Antibody changes and their predicted effects on binding to CsgC

The target is the curli assembly protein CsgC from Enterobacteriaceae: MYTMVLLAALSNQIVFDAQQQGSVWTVVPQVLLAQDCECQIQVEAVRKGSSGNSNTRQRSQAHIKGNAPFQVSRLAINVEPGDDLIIKVSVSDGKTVNLTQQWSPPGTL

The starting antibody Fv, numbered sequentially along each chain, is: VH: QVQLQQSGAELVRPGTSVKISCKASGYSITNFFLGWVKQRPGHGLEWIGDIFLGLGVANYNEKFKGKATLTADTSSSTAYMQLSSLTSEDSAVYFCATDEFLGDYWGQGTTLTVSS VL: DIQMTQSSSSFSVSLGDRTTITCKASEDINKNVAWFQQKPGNAPRLLISGSGFLQTGVPSRFSGSGSGKDYTLSITSLQTEDVATYYCQQIRKGPWTFGGGTKLEIK

Folding the sequences together gives this model.
Amino acid sequence: MYTMVLLAALSNQIVFDAQQQGSVWTVVPQVLLAQDCECQIQVEAVRKGSSGNSNTRQRSQAHIKGNAPFQVSRLAINVEPGDDLIIKVSVSDGKTVNLTQQWSPPGTL
Amino acid sequence: QVQLQQSGAELVRPGTSVKISCKASGYSITNFFLGWVKQRPGHGLEWIGDIFLGLGVANYNEKFKGKATLTADTSSSTAYMQLSSLTSEDSAVYFCATDEFLGDYWGQGTTLTVSS
Amino acid sequence: DIQMTQSSSSFSVSLGDRTTITCKASEDINKNVAWFQQKPGNAPRLLISGSGFLQTGVPSRFSGSGSGKDYTLSITSLQTEDVATYYCQQIRKGPWTFGGGTKLEIK
């Protein structure tokens, strides 16, 4: 029951903690780094749907402590059937750290 | 390495429309925002809007709503900006650009001249 | 929209001098500023992302600093290739607005 947690603690990565309640997805991107980072973080959320489109992009600077999960943000996004949603997270220190990962609801795209 | 190649210079009359292209090449460019920037001599840089190539979803500076229309063709990795109801105020150099942390890539610019 | 103000439109500076270019945001942008260099006939070049993240290939004589609403780009030992126009941009919240630019010239 703890095998996946142990593996995640050993590499630089971005993982998405996502939960659905009705048509609303709550998505929490988490950053795990092997060492401390003064990093710039970008979060992009792009939704294409019958009720309209949305496109948001936010940047921040953060001190990310090594070997501890860092919560980037908490996104709550309404997703109707047939909608497309992409959440992209990028993390960089302008040197050795350069991570990008994206997430979409299961069964989309 | 993303490369952005813009369409050539345009000389057009007032009241017409023009469509400027920006072809992206590189890795999975469908997951990039492609931004558009206007530059007139003496007026600096103005952000027009951007488009997410993968979904064709655009976001606009309110100043350019109704003037600019951003579209994308994902199969050719090409973004387009159409400028409508052209006036001399639209004469400028227009740039497309990506916004990646370590690799902010710009097209070469497209000069638009609106002349009667 | 967040307004970005560069109070000086031009400076004349001597080679080897230290110079600073300032930029003021209309609201707190939490160090979310970018600095660009542009030479005539070229596209802008990103120098610094965030308040201090120097881009690859940019000389170490360039640095950025600031917080809240007030930001600076510093050049310590001006070189001839640094003659250009410099723009700040806020990258906190769309629309991504630019400052009016500051032109550096050599005396």

All structures and binding effects here come from computation, and none is measured.

What does heavy F101W do to the starting design? It is predicted to be neutral. In CDR-H3, phenylalanine lies against target Q40, I41, Q42, S90 and S92. Tryptophan keeps all but S90, while light N32 picks up target R59. The larger ring seems to fit without adding much, and the start remains the running best.

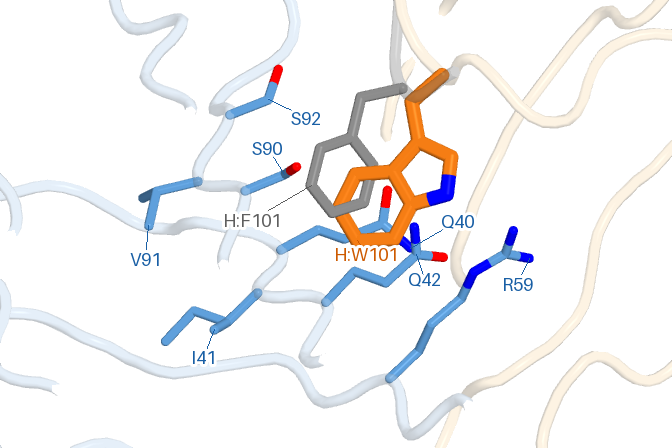
Heavy F101W is shown near target Q40, Q42, S90 and S92, with the old side chain gray, the new one orange and target residues blue. These views use one predicted model apiece and draw its polar contacts as dashes; the description keeps to bonds found in a majority of the models.

How does heavy L55S, in CDR-H2, fare? It is expected to reduce affinity sharply and is dropped. Leucine nestles against target V46, K48, D84 and I86, and its backbone hydrogen-bonds to K48. Serine yields no reliable model of the complex, plausibly because a small polar group cannot cover the nonpolar V46 and I86.

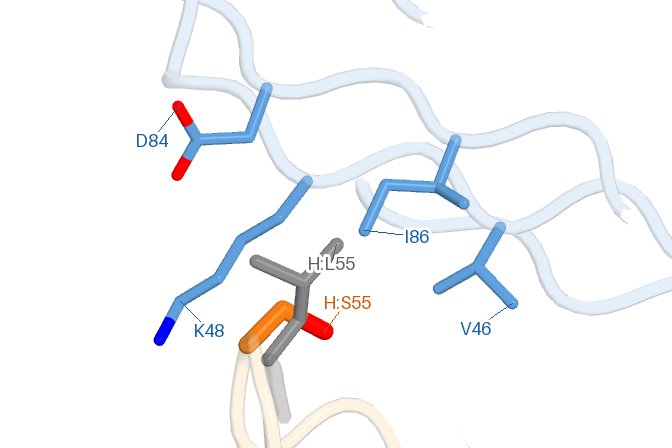
Heavy L55S is shown with target V46, K48, D84 and I86.

What about heavy L55T? This is predicted to be strongly deleterious, so leucine stays. No dependable binding arrangement emerges. Threonine has a methyl group that serine lacks, but is probably still too short and polar to replace leucine on target V46 and I86.

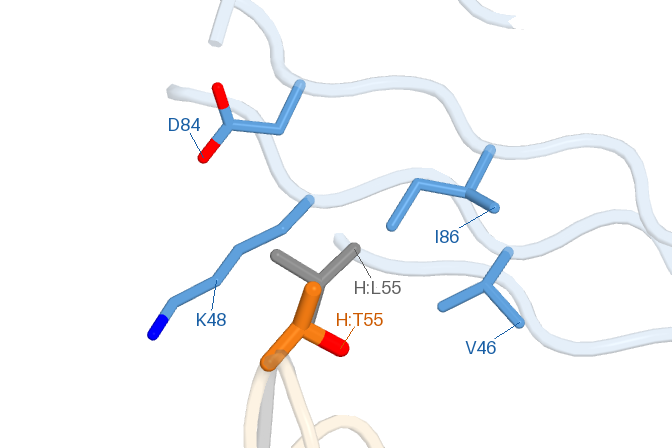
Heavy L55T appears beside target V46, K48, D84 and I86.

What follows from heavy D99W, in CDR-H3? Affinity is expected to stay about the same. Aspartate only grazes target Q42, whereas the tryptophan variant makes a backbone hydrogen bond to target R59. That bond does not use the ring, which may explain why the bulk brings no advantage. The change is not kept.

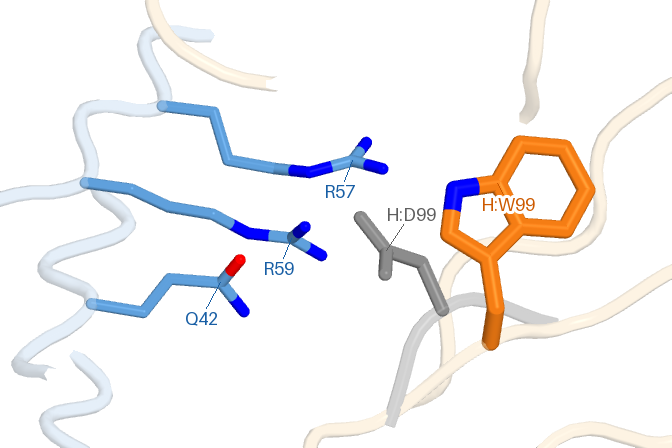
Heavy D99W is shown with target Q42, R57 and R59.

How does heavy L55K compare with the running best? It is expected to reduce affinity greatly and is discarded. With no trustworthy model, its contacts are unknown. Lysine could in principle pair with target D84, but it would also bring charge near target K48 and give up leucine's branched, nonpolar tip.

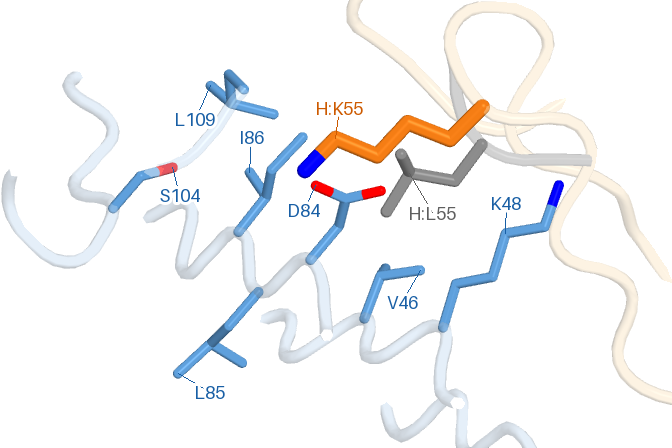
Heavy L55K is laid onto the earlier design's pose, near target V46, K48, D84 and I86.

And heavy L55A? The change is predicted to be highly deleterious, and leucine again stays. Alanine is nonpolar, yet the complex cannot be modelled with confidence. Together, these replacements suggest that covering target V46 and I86 takes both hydrophobicity and sufficient size.

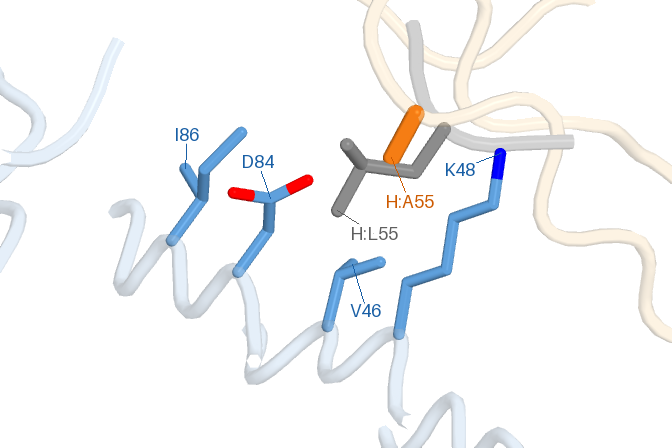
Heavy L55A is shown against target V46, K48, D84 and I86.

What is the effect of heavy F52L, also in CDR-H2? It is expected to reduce affinity and is not adopted. Phenylalanine spans target V46 and I86, while leucine reaches only V46. A new hydrogen bond from heavy N59 to target N55 apparently fails to make up for the lost coverage.

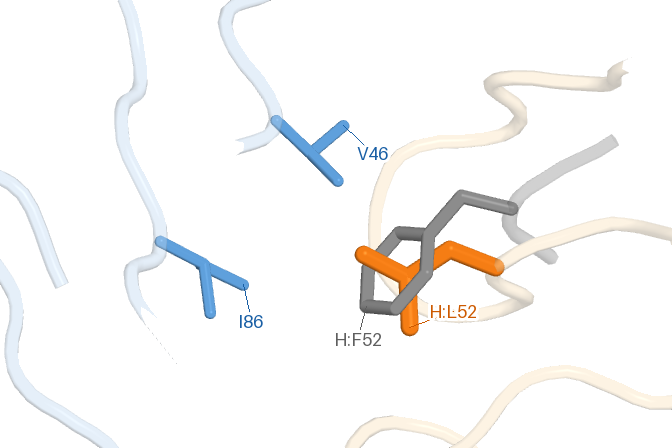
Heavy F52L is shown with target V46 and I86.

What happens when heavy F52Y and heavy F101M come together? The pair is predicted to be neutral, leaving the running best unchanged. Tyrosine keeps both target V46 and I86, consistent with a preference for a ring there. Methionine retains target Q40, Q42 and S90 but loses I41 and S92. The separate effects of the two changes are unknown.

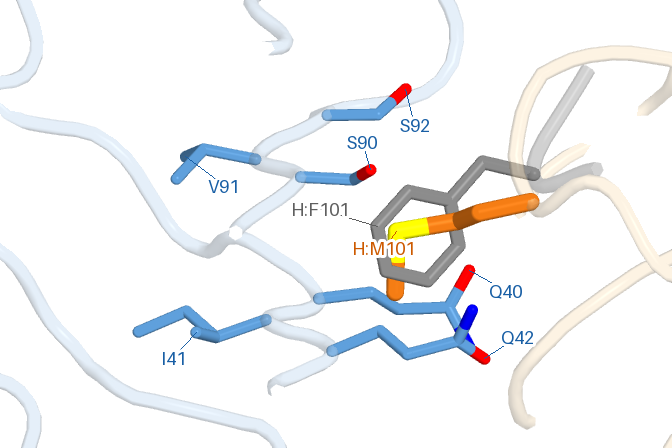
Heavy F101M is shown near target Q40, Q42 and S90.

How does heavy V57L turn out? It is predicted to be deleterious, so valine stays. This CDR-H2 valine rests against target V46, K48 and N53, and leucine gives no credible bound model. Both are nonpolar, which suggests that the longer side chain fits the space poorly.

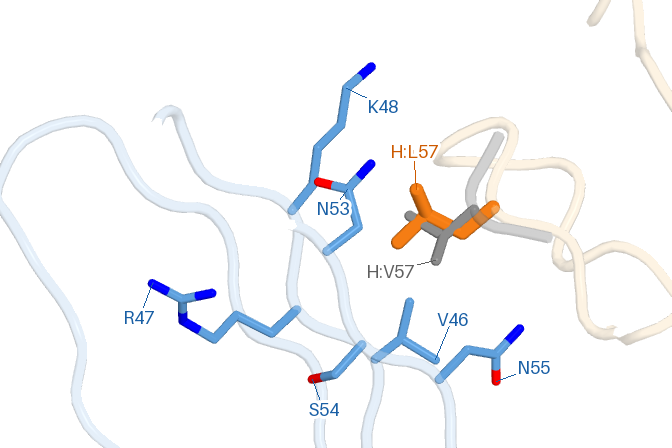
Heavy V57L appears with target V46, K48 and N53.

What does light G50R do in CDR-L2? It is expected to reduce affinity severely and is set aside. Glycine just brushes target Q40 and Q61, and with arginine no reliable arrangement is found. A long, positive side chain may crowd this spot or be repelled by nearby target R59.

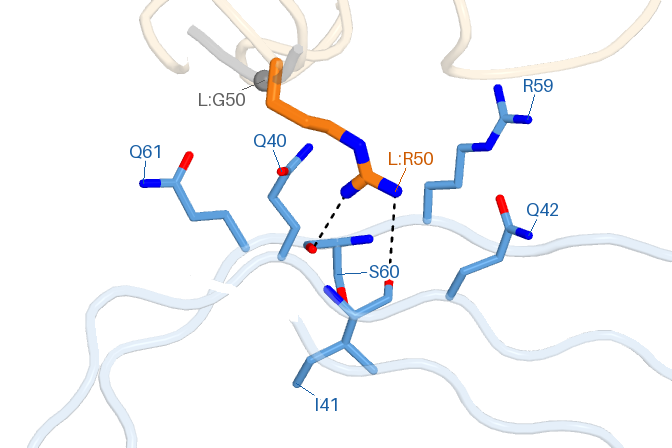
Light G50R is shown near target Q40, R59 and Q61.

How do heavy L102F and light G94L fare as a pair? They are expected to enhance affinity, and this design becomes the running best. In CDR-H3, leucine touches target N98, but phenylalanine has no consistent partner in this model. In CDR-L3, glycine has none, and the new leucine only skims target R57. These contacts do not explain the gain, and neither change can be credited alone.

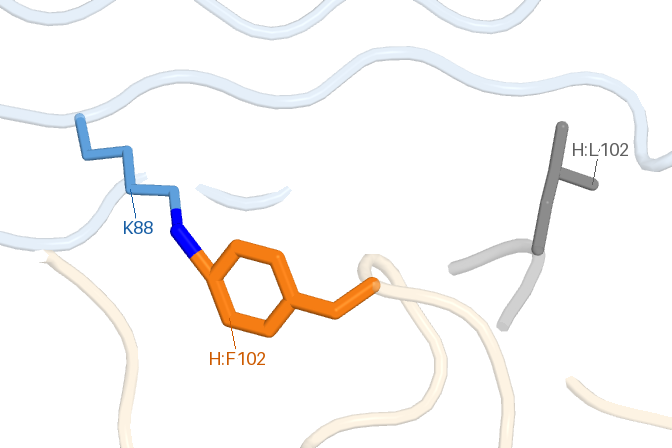
Heavy L102F is shown near target K88, with the old binder laid onto the new pose.

What comes of light W96Y, in CDR-L3? It is predicted to be beneficial and joins the running best. Tryptophan simply lies against target R57. Tyrosine preserves that contact and adds hydrogen bonds to target R57 and R59. An aromatic ring bearing a hydroxyl seems well suited to arginines, offering both a flat face and a hydrogen-bond acceptor.

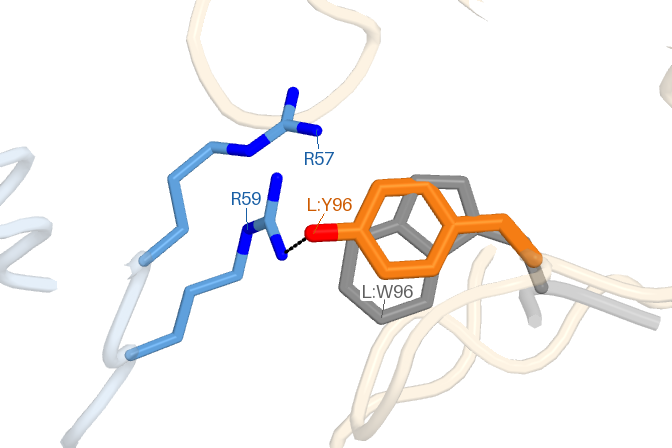
Light W96Y is shown with target R57 and R59.

What does heavy D99E do on this background? It is expected to enhance affinity and is carried forward. Aspartate now hydrogen-bonds to target Q42 and forms a salt bridge with target R59, but sits close to the like charge of target E44. Glutamate trades these for a salt bridge with target R57, and light K31 gains contact with target Q61. The extra length may preserve charge pairing while easing repulsion, a combination that the earlier tryptophan cannot offer.

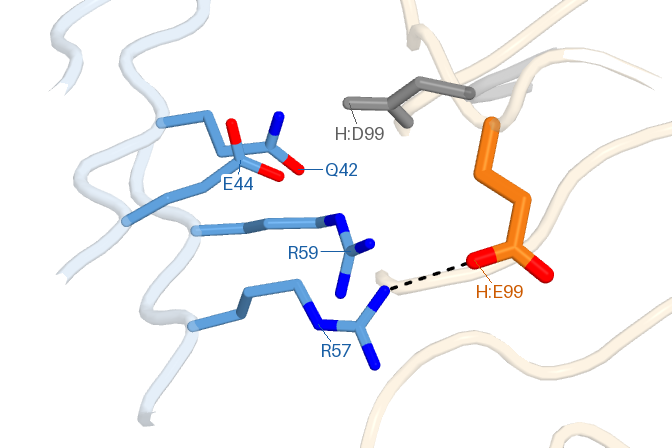
Heavy D99E is shown among target Q42, E44, R57 and R59.

How does light I91L, in CDR-L3, compare? It is predicted to be neutral, and isoleucine stays. Both isomers lean on target R59 and hydrogen-bond to it through the backbone, so the branching appears to matter little. Elsewhere, heavy N31 loses contact with target I86.

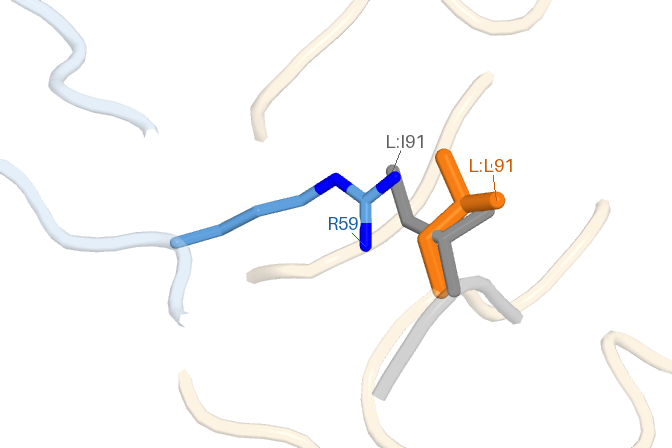
Light I91L appears beside target R59.

What about heavy F101L? Little change in affinity is expected, and it is not kept. Leucine holds all of phenylalanine's partners and adds target R59 and V91. Meanwhile heavy F102 exchanges target S90, which it touches in the running best, for target L99, and light I91 loses its backbone bond to target R59. Gains and losses may cancel at this seemingly tolerant position.

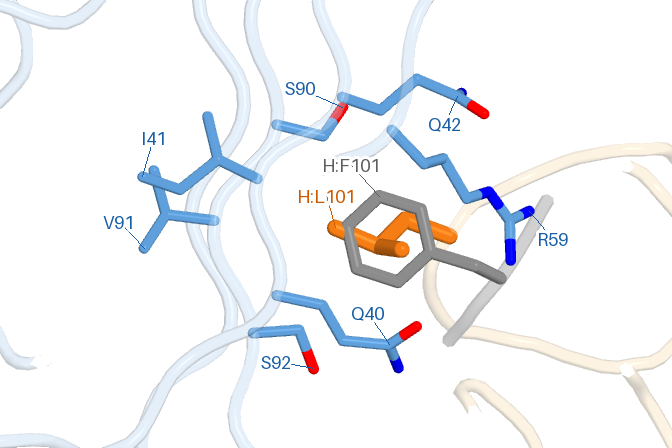
Heavy F101L is shown near target Q40, Q42, R59, S90 and V91.

What is the result of light Y96Q? It is predicted to be deleterious, so tyrosine stays. Tyrosine's packing on target R57 and its hydrogen bonds to R57 and R59 give way to glancing contacts. Glutamine can form hydrogen bonds in principle, so the ring probably matters both for packing and for positioning the polar group.

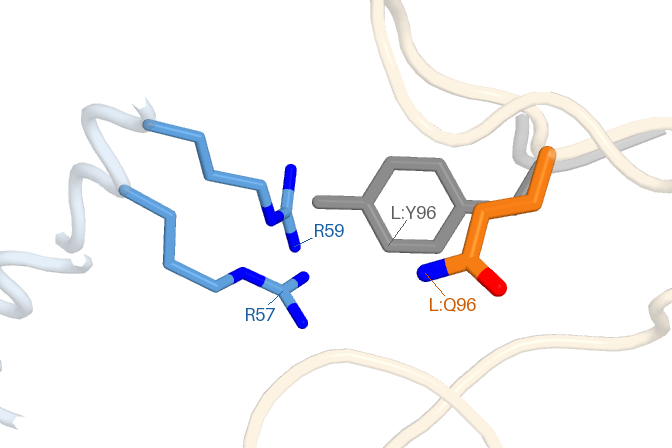
Light Y96Q is shown with target R57 and R59.

The best design overall carries heavy D99E and L102F with light G94L and W96Y. It has a confidently modelled interface and is predicted to bind far better than the start: VH: QVQLQQSGAELVRPGTSVKISCKASGYSITNFFLGWVKQRPGHGLEWIGDIFLGLGVANYNEKFKGKATLTADTSSSTAYMQLSSLTSEDSAVYFCATEEFFGDYWGQGTTLTVSS VL: DIQMTQSSSSFSVSLGDRTTITCKASEDINKNVAWFQQKPGNAPRLLISGSGFLQTGVPSRFSGSGSGKDYTLSITSLQTEDVATYYCQQIRKLPYTFGGGTKLEIK

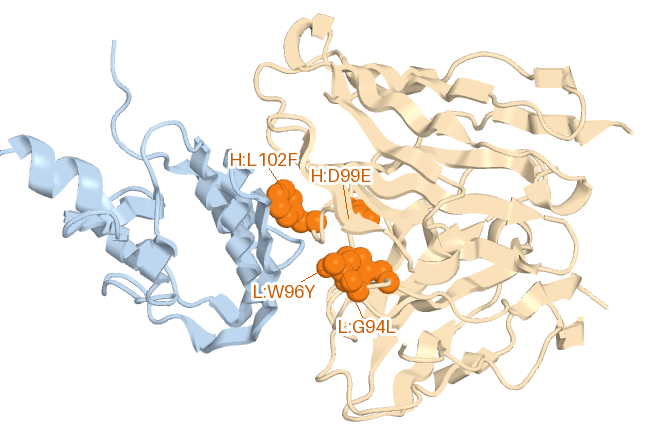
The final complex is shown with the target pale blue, the binder pale orange and side chains that differ from the start as orange spheres.

On the strands around target V46 and I86, the predictions favor closely fitted nonpolar side chains: leucine at heavy 55, an aromatic ring at heavy 52 and compact valine at heavy 57. Around target R57 and R59, they favor tyrosine at light 96 and glutamate at heavy 99, which joins heavy D50 in pairing with R57. Heavy F33 also packs on R57, and heavy E100 pairs with target K88 in the final model, though neither is varied. Heavy 101, over target Q40 and Q42, appears to accept several large hydrophobic residues, and light 91 takes isoleucine or leucine. Heavy F102, which ends up against target S90, S92 and N98, is supported only together with light L94.

The predictions argue most strongly against small, polar or positively charged residues at heavy 55 and against arginine at light 50, where glycine's backbone bonds to target Q40 and Q61 in the final model. They also disfavor leucine at heavy 52 or 57 and glutamine at light 96.